Mutating a nanobody against a DUF3870 domain-containing protein

The target was a DUF3870 domain-containing protein from Bacillota, possibly one domain of a longer chain. Its site was a mostly helical surface rich in lysines, with an adjoining loop and an exposed proline and phenylalanine.

Target sequence: MGQHETIYIVGNAKAGQNNPITLNYGQFFIAFVVHRETGEILECGASVMLDVTNRFIRQLFVGKSMETSPFEVQKELEARYFGSSQKAILTAFKDAQRKFNLYKQGEKVDLQGI

Starting nanobody (VHH): ELQLVESGGGLVQAGGSLTVSCAASGDIGSWEAMGWSRQAPGKERELVAEIFSSGTKNYADTVKGRFTISRDNAKNTLYLQMNSLKPEDTAMYYCAAWRITEDGDDEDHWGQGTQVTVSG

Backbone model:
């Protein structure tokens, strides 16, 4: 992979306002390194304390892409990830997908949140 | 609140065609993705097709080449054209949309579904 073929996208699960859904996630995010044209996920890392959790999250996403259906990710999470951040992981991925889509359209990517 | 209403389901013979529609109560151009899922009795709901705000389309392998997703932003309507229908396509078809709101919420909306039954 060449040095100019990847981009860095952070997906957030919290937008900085209080509501019942986001209170359960806190300041959760996943950073993705993706191929700028295909959206293939080459690396990722989540804002989690445990290395084992981060290794599992990397296993979940590396090899997928920003064009992977969130429904596929949701099903895998529900089957394999029995932790309180399950929903936050999905939301962070969806947020990263949104940003990638803006990037691909030549639109300004919103950097609010983390 | 976005409301999604499916229509156009019905009974069709194998090999036939059918278009289902999803009317939205608001601007569909502002949603990150819209799509169709289906659920046959006793089976899990599965993704059929989706279209992202970028225009990228995604299809389940079981429907590629037979189904086409499209949208008309002026009419706030999502379509699924189904050709070469098979009895295995028999299911309740649901329209869905998702986005991340200004408040940071992960917002998903689903319709109540329209039945497609393929006989023969």
């Amino acid at each position: 992979m060449g040095q100019h073929e990847t981009i860095y996208i952070v997906g957030n699960a919290k937008a900085g306002q209080n509501n019942p859904i986001t209170l359960n996630y806190g300041q959760f995010f996943i950073a993705f390194v993706v191929h700028r044209e295909t959206g293939e996920i080459l690396e990722c890392g989540a804002s989690v304390m445990l290395d084992v959790t981060n290794r599992f999250i990397r296993q979940l996403f590396v090899g997928k892409s920003m064009e992977t259906s969130p429904f596929e990710v949701q099903k895998e999470l529900e089957a394999r990830y029995f932790g309180s951040s399950q929903k936050a992981i999905l939301t962070a991925f969806k947020d990263a997908q949104r940003k990638f889509n803006l990037y691909k359209q030549g639109e300004k990517v919103d950097l609010q949140g983390i | 609140e976005l409301q999604l209403v499916e229509s156009g389901g019905g009974l069709v013979q194998a090999g036939g065609s059918l278009t289902v529609s999803c009317a939205a109560s608001g601007d569909i151009g502002s949603w990150e993705a819209m799509g169709w899922s289906r659920q046959a009795p006793g089976k899990e709901r599965e993704l059929v097709a989706e279209i992202f705000s970028s225009g990228t389309k995604n299809y389940a392998d079981t429907v590629k080449g037979r189904f086409t997703i499209s949208r008309d932003n002026a009419k706030n309507t999502l379509y699924l054209q189904m050709n070469s229908l098979k009895p295995e396509d028999t299911a309740m078809y649901y329209c869905a949309a998702w986005r991340i709101t200004e408040d940071g919420d992960d917002e998903d909306h689903w319709g109540q579904g329209t039945q497609v039954t393929v006989s023969g």

Nothing was measured in a lab, so every structure and outcome here is a computed prediction. Numbering runs sequentially along each chain and follows no antibody scheme.

At the start, the binder's CDR3 lay against the target helix bearing Lys94, CDR2 met the loop around target Glu67 and Ser69, and the framework covered target Phe71. Each mutant was compared with the parent, meaning the best design up to that point.

1. With A33L+I100V+E102S, predicted binding held steady, and the parent stayed. In CDR1, Leu33 reached target Pro70, where alanine had made no lasting contact. In CDR3, Val100 kept isoleucine's packing against target Lys94 and Asp95, adding Thr91 and a backbone hydrogen bond to Arg98, while Ser102 only grazed the surface. The extra contacts brought no net gain.

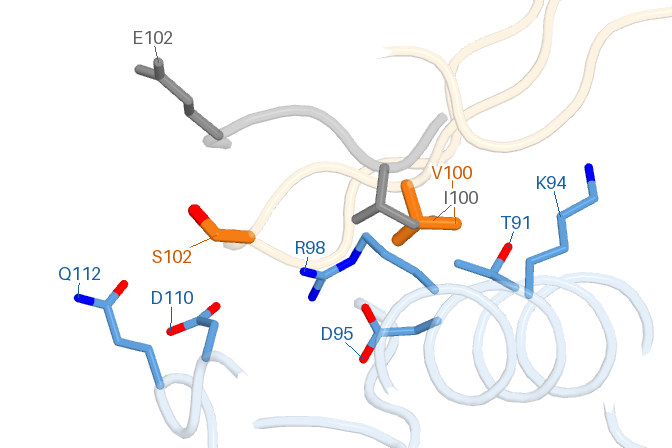
I100V+E102S near target Thr91, Lys94, Asp95 and Arg98, with old side chains gray, new ones orange and target residues blue. These views use one predicted model apiece and draw its polar contacts as dashes; the text follows the consensus of the predictions, so the two can differ.

2. The binder bearing E50I+S54V+I100W was predicted to engage less tightly than the parent, and it could not be placed reliably. Isoleucine cannot make the hydrogen bond that CDR2 Glu50 had with target Ser69, and tryptophan may have crowded target Lys94 and Asp95. Neither effect was separated from that of the more peripheral S54V.

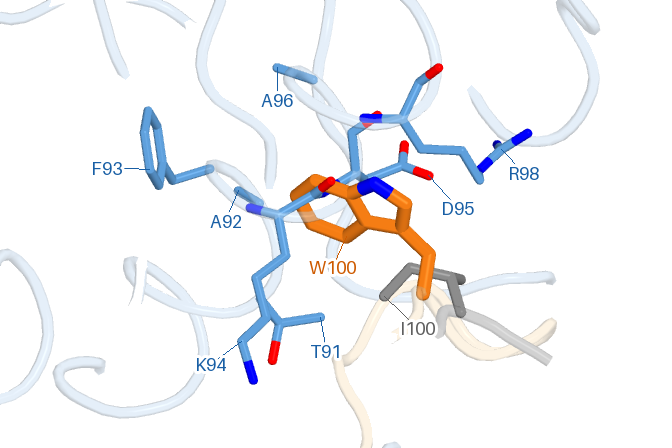
I100W laid onto the parent's pose, beside target Thr91, Lys94, Asp95 and Arg98.

3. I100V+E102S came out as a probably worse binder in the prediction, with no dependable pose. It differed from the first mutant only in lacking A33L, which suggests that Leu33 against target Pro70 had offset a cost of this CDR3 pair.

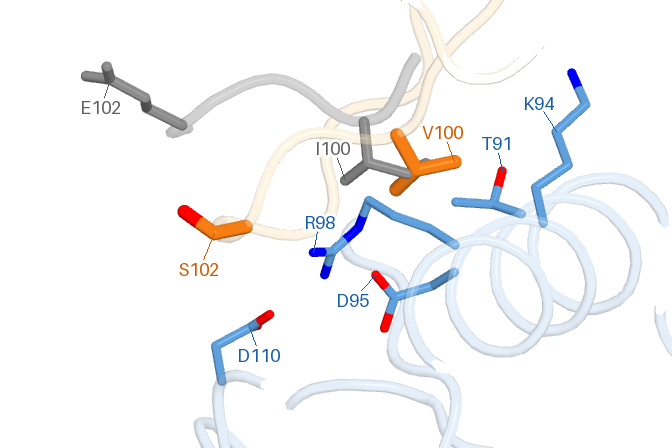
I100V+E102S with target Thr91, Lys94, Asp95, Arg98 and Asp110.

4. The computed effect of T56R+D103M+D105Y on binding was negative. CDR2 Thr56 had rested against target Glu67, so arginine might have offered a salt bridge, but no convincing complex emerged. The two CDR3 aspartates had no stable target contacts, and the cause remained unclear.

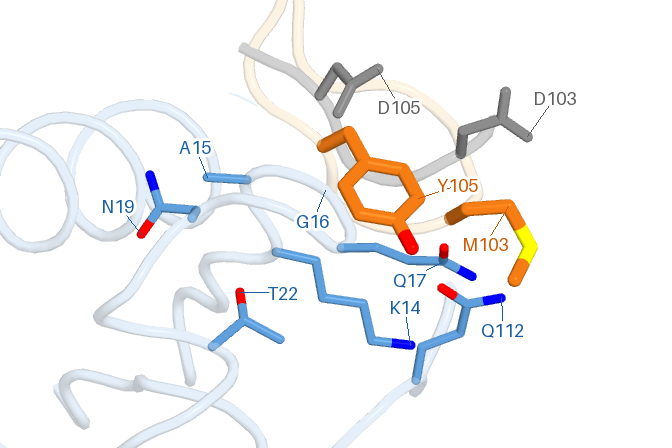
D103M+D105Y with target Lys14, Gln17, Asn19 and Gln112.

5. With F52A+E102Y+D103L, modelled binding dropped and the pose became uncertain. CDR2 Phe52 had only brushed target Glu67, Pro70, Gln97 and Asn101, and neither CDR3 acid had a steady partner. The ring may have mattered more than its light contacts implied, or the more hydrophobic CDR3 may have been unfavorable.

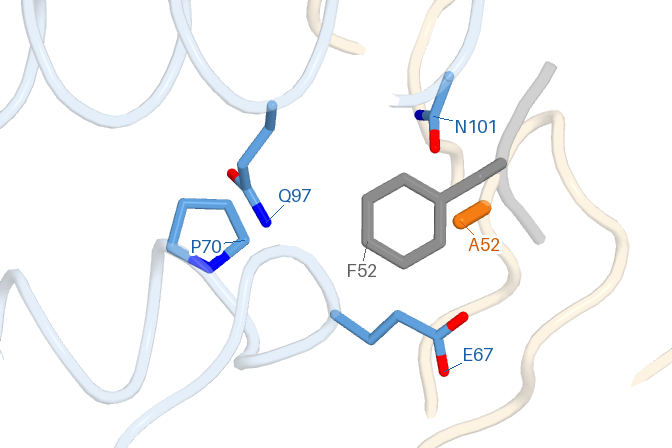
F52A with target Glu67, Pro70, Gln97 and Asn101.

6. The mutant carrying F52S+I100N+D105L was expected to bind less tightly than the parent. It had no trustworthy pose. The binder again lost its Phe52 ring, and polar asparagine replaced the isoleucine lying against target Lys94 and Asp95. Either could have cost nonpolar packing.

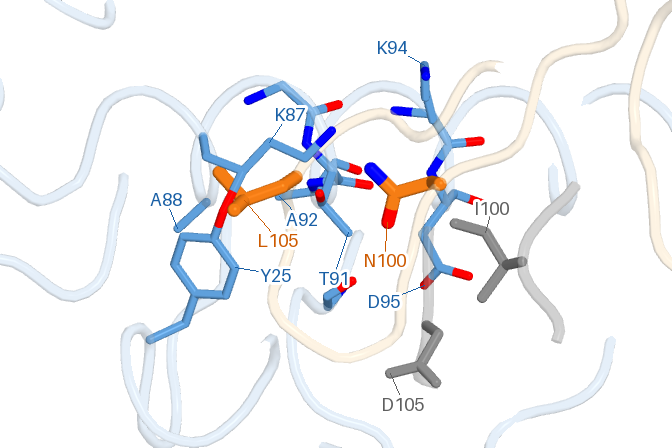
I100N+D105L laid onto the parent's pose, near target Lys87, Thr91, Lys94 and Asp95.

7. E32L+I100V was called a probably better binder by the model, and it became the parent. CDR1 Glu32 had leaned on target Arg98, whereas Leu32 packed against Gln97. Val100 again added target Thr91 and the backbone bond to Arg98. Binder Ser53 gained a hydrogen bond to target Asn101, while binder Asp108 lost its salt bridge to Lys94. I100V had also appeared in mutants that gained nothing, so leucine or the combination may have been responsible.

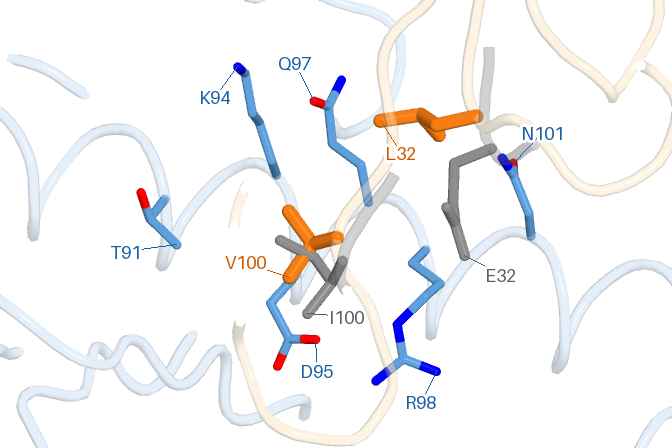
E32L+I100V with target Thr91, Lys94, Gln97 and Arg98.

8. The predicted effect of L32W+E50D+F52L was positive, and all three mutations were carried forward. Asp50 kept the hydrogen bond to target Ser69 with a shorter side chain. Leu52 held target Glu67 but gave up Pro70, and Trp32 found no steady partner. Binder Asp105 gained a salt bridge to target Lys14, while the Ser53 bond to target Asn101 disappeared. With the mutated positions mostly shedding contacts, the gain had no obvious explanation.

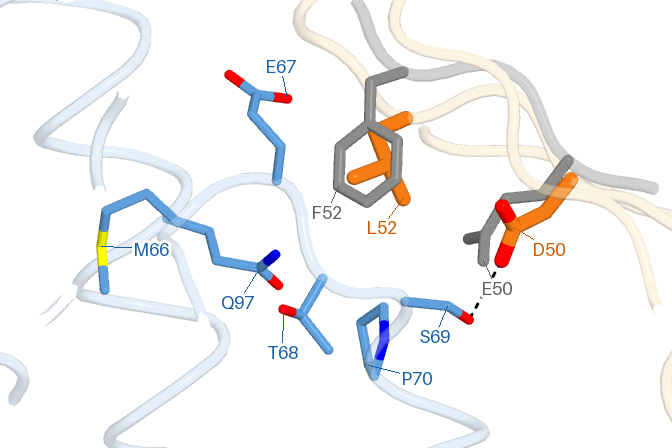
E50D+F52L with target Glu67, Thr68, Ser69 and Pro70.

9. With S30Y+S54H, predicted binding fell sharply, leaving no reliable pose. CDR2 Ser54 had hydrogen-bonded to target Glu67, and CDR1 Ser30 had skimmed target Asn101 and Gln105. Rings in place of these small serines may have broken that bond or crowded the edge of the interface.

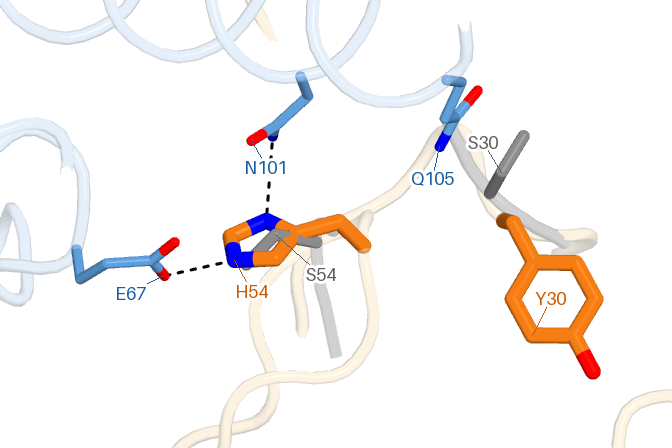
S30Y+S54H with target Glu67, Asn101 and Gln105.

10. The binder bearing L52F was modelled as engaging more tightly than the parent, and it took over. Both side chains packed against target Glu67, so the differences lay elsewhere. Binder Trp32 now met target Gln97, and framework Arg45 reached target Phe71 and made a backbone hydrogen bond with Lys75. CDR3 lost contacts with target Thr91, Gln112 and Lys14. The ring perhaps seated the whole nanobody better, and this single reversion implied that mutant 8 had improved despite F52L.

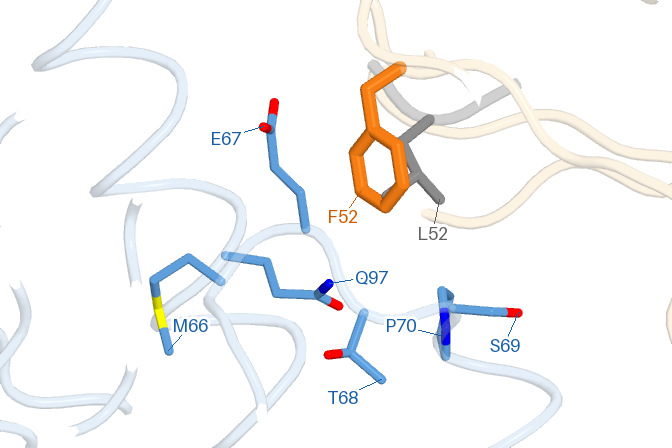
L52F with target Glu67, Thr68, Ser69, Pro70 and Gln97.

11. D50E+E102S was predicted to be a much worse binder. Glu50 still hydrogen-bonded to target Ser69 and also pressed against it, while framework Arg45 and Leu47 lost their packing against target Phe71 and Glu72. Ser102 removed a like-charge pairing with target Asp110, which should have been harmless electrostatically. A plausible reading is that the extra methylene of Glu50 held the framework away from the target.

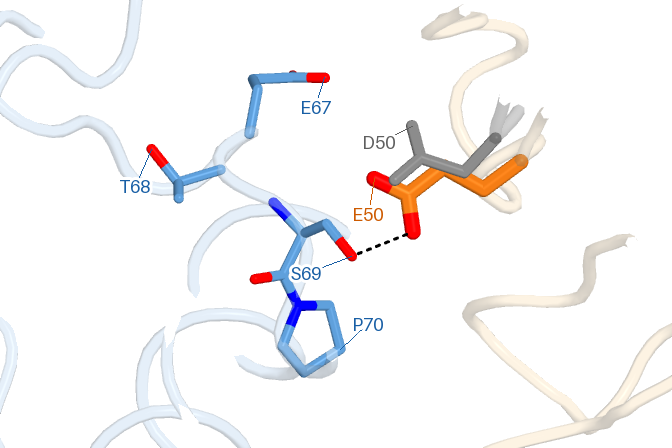
D50E with target Glu67, Thr68, Ser69 and Pro70.

12. The computed effect of W32L+A33L+D50E was strongly negative. Binder Trp32 had spread across target Lys94, Gln97, Arg98 and Asn101, whereas Leu32 kept only Gln97, and Leu33 added Pro70. Framework Arg45 and Leu47 again lost their hold. Sharing both D50E and this framework loss with the previous mutant made Glu50 the likeliest cause, though it was never tested alone.

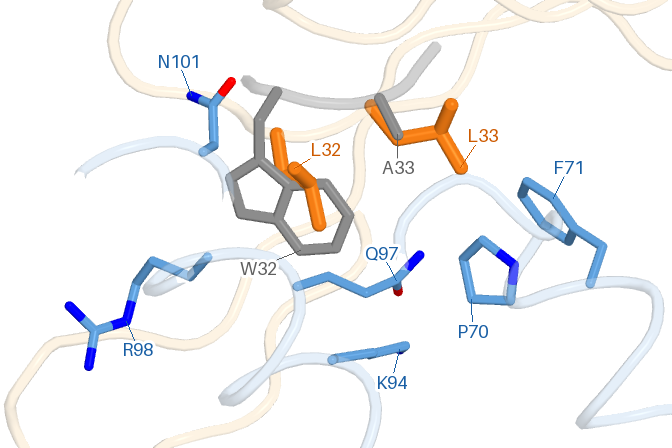
W32L+A33L with target Pro70, Lys94, Gln97, Arg98 and Asn101.

13. With W32G+N58R+D103P, modelled binding dropped steeply, and no credible placement was found. Glycine removed the side chain that had covered the target helix around Gln97. Arginine replaced CDR2 Asn58, which had hydrogen-bonded to the backbone of target Glu67, and proline may have distorted CDR3. Any of these could have contributed.

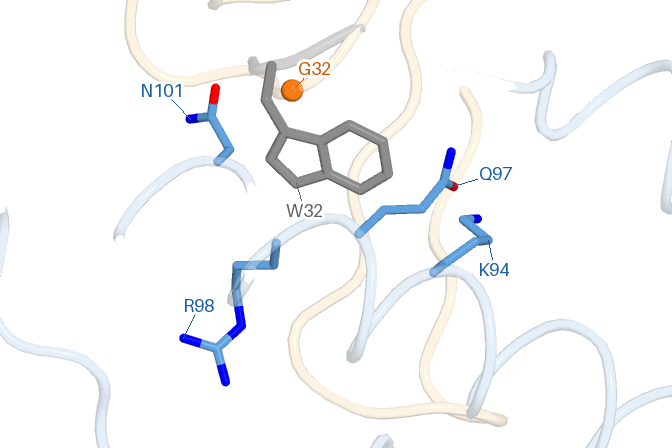
W32G laid onto the parent's pose, with target Lys94, Gln97, Arg98 and Asn101.

14. The mutant carrying W32L+M34V+E102S was predicted to bind more tightly, and it became the parent. Leu32 covered less than tryptophan had but kept target Lys94 and Gln97, whose methylene groups can suit an aliphatic partner. Binder residue 34 made no steady contact before or after, so any contribution from it was presumably indirect. Ser102 took an acid away from target Asp110, and binder Phe52 gained packing against target Ser69.

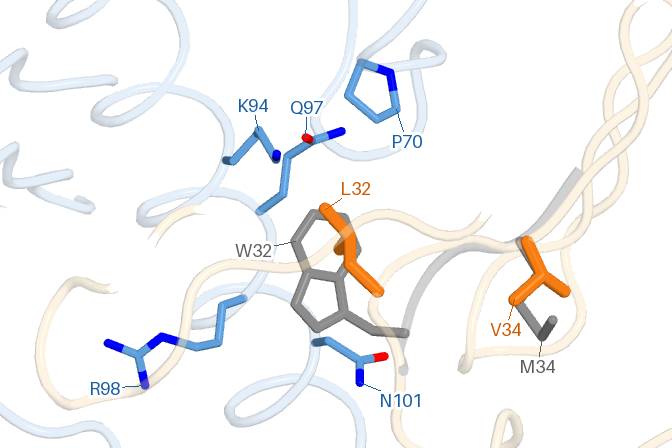
W32L+M34V with target Pro70, Lys94, Gln97 and Arg98.

15. L32H+S102N came out of the prediction as a much worse binder. His32 kept target Gln97 but lost Lys94. Asn102 gained a hydrogen bond to target Arg98, and binder Asp106 added packing against target Lys87, yet these did not rescue it. The more polar histidine may have been a poor substitute for leucine along the lysine's carbon chain.

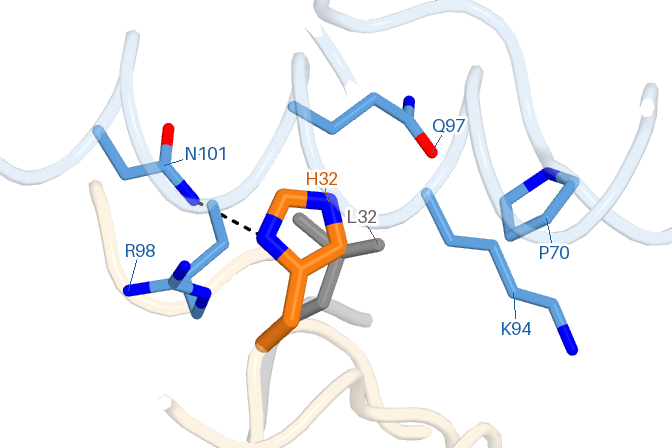
L32H with target Pro70, Lys94, Gln97 and Arg98.

16. The modelled effect of F52A+D105T was strongly negative, with no secure pose. By now binder Phe52 lay across target Glu67, Thr68 and Ser69, while Asp105 hardly reached target Lys14. Loss of the ring was the likelier cause, in line with the preference for phenylalanine in mutant 10.

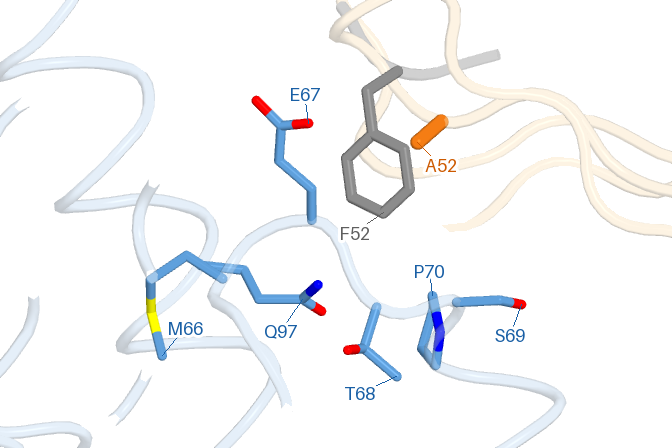
F52A with target Glu67, Thr68, Ser69 and Pro70.

17. With S102E, predicted binding stayed about level, and the parent kept its serine. Glu102 again sat against the like-charged target Asp110, and binder Val100 lost its backbone bond to target Arg98, both at little apparent cost. This suggested that the gain in mutant 14 had come mainly from W32L, M34V or both.

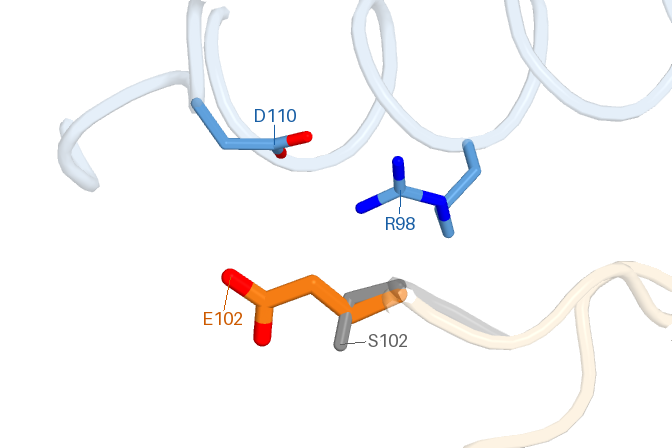
S102E with target Arg98 and Asp110.

18. The binder bearing W98D was predicted to engage far less tightly than the parent, and it lacked a reliable pose. CDR3 Trp98 had covered target Pro70 and Phe71. A small charged side chain presumably left this hydrophobic patch unfilled, and here no other mutation shared the blame.

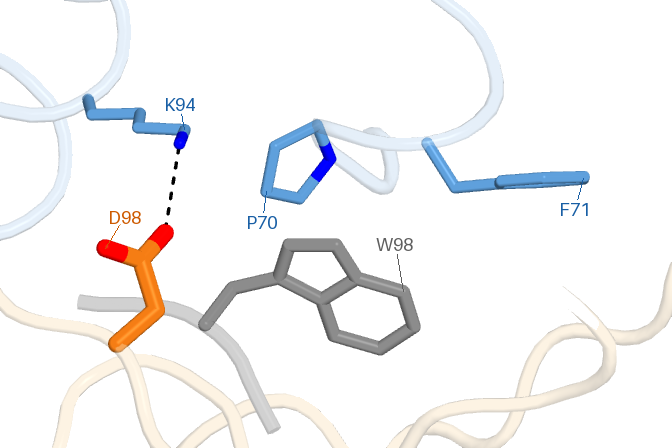
W98D with target Pro70, Phe71 and Lys94.

The best design overall was mutant 14, which differed from the start by E32L+M34V+E50D+I100V+E102S. It was predicted to bind far better than the starting nanobody, with moderate confidence in the modelled interface.

Final sequence: ELQLVESGGGLVQAGGSLTVSCAASGDIGSWLAVGWSRQAPGKERELVADIFSSGTKNYADTVKGRFTISRDNAKNTLYLQMNSLKPEDTAMYYCAAWRVTSDGDDEDHWGQGTQVTVSG

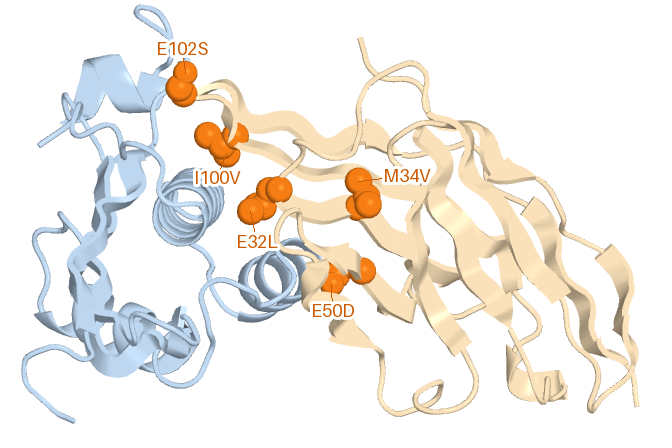
The whole final complex, with the target pale blue, the binder pale orange and side chains that differ from the start as orange spheres.

For this target, the predictions favored hydrophobic cover over Pro70 and Phe71. Binder Trp98 lay against both, with framework Trp110 and Arg45 also on Phe71 and Leu47 on neighboring target Glu72. Along the target loop from Glu67 to Ser69, they favored an aromatic Phe52 and apparently a short acid at binder position 50. Small polar residues completed that side, as binder Ser54, Thr56 and Asn58 hydrogen-bonded to target Glu67.

Against the helix around target Lys94, the favored design placed aliphatic Leu32 and Val100, with Ser53 bonding to target Asn101. Binder Asp106 formed salt bridges with target Lys87 and Lys94, and binder Asp108 with Lys94, although neither acid was tested by mutation. Binder position 102 accepted serine or glutamate about equally.

The predictions argued most directly against aspartate in place of binder Trp98 and against trading Phe52 for a smaller side chain. On the weaker evidence of combined mutations, they also disfavored lengthening Asp50 to glutamate, glycine or histidine at position 32, and bulky replacements for the small CDR2 residues that held target Glu67.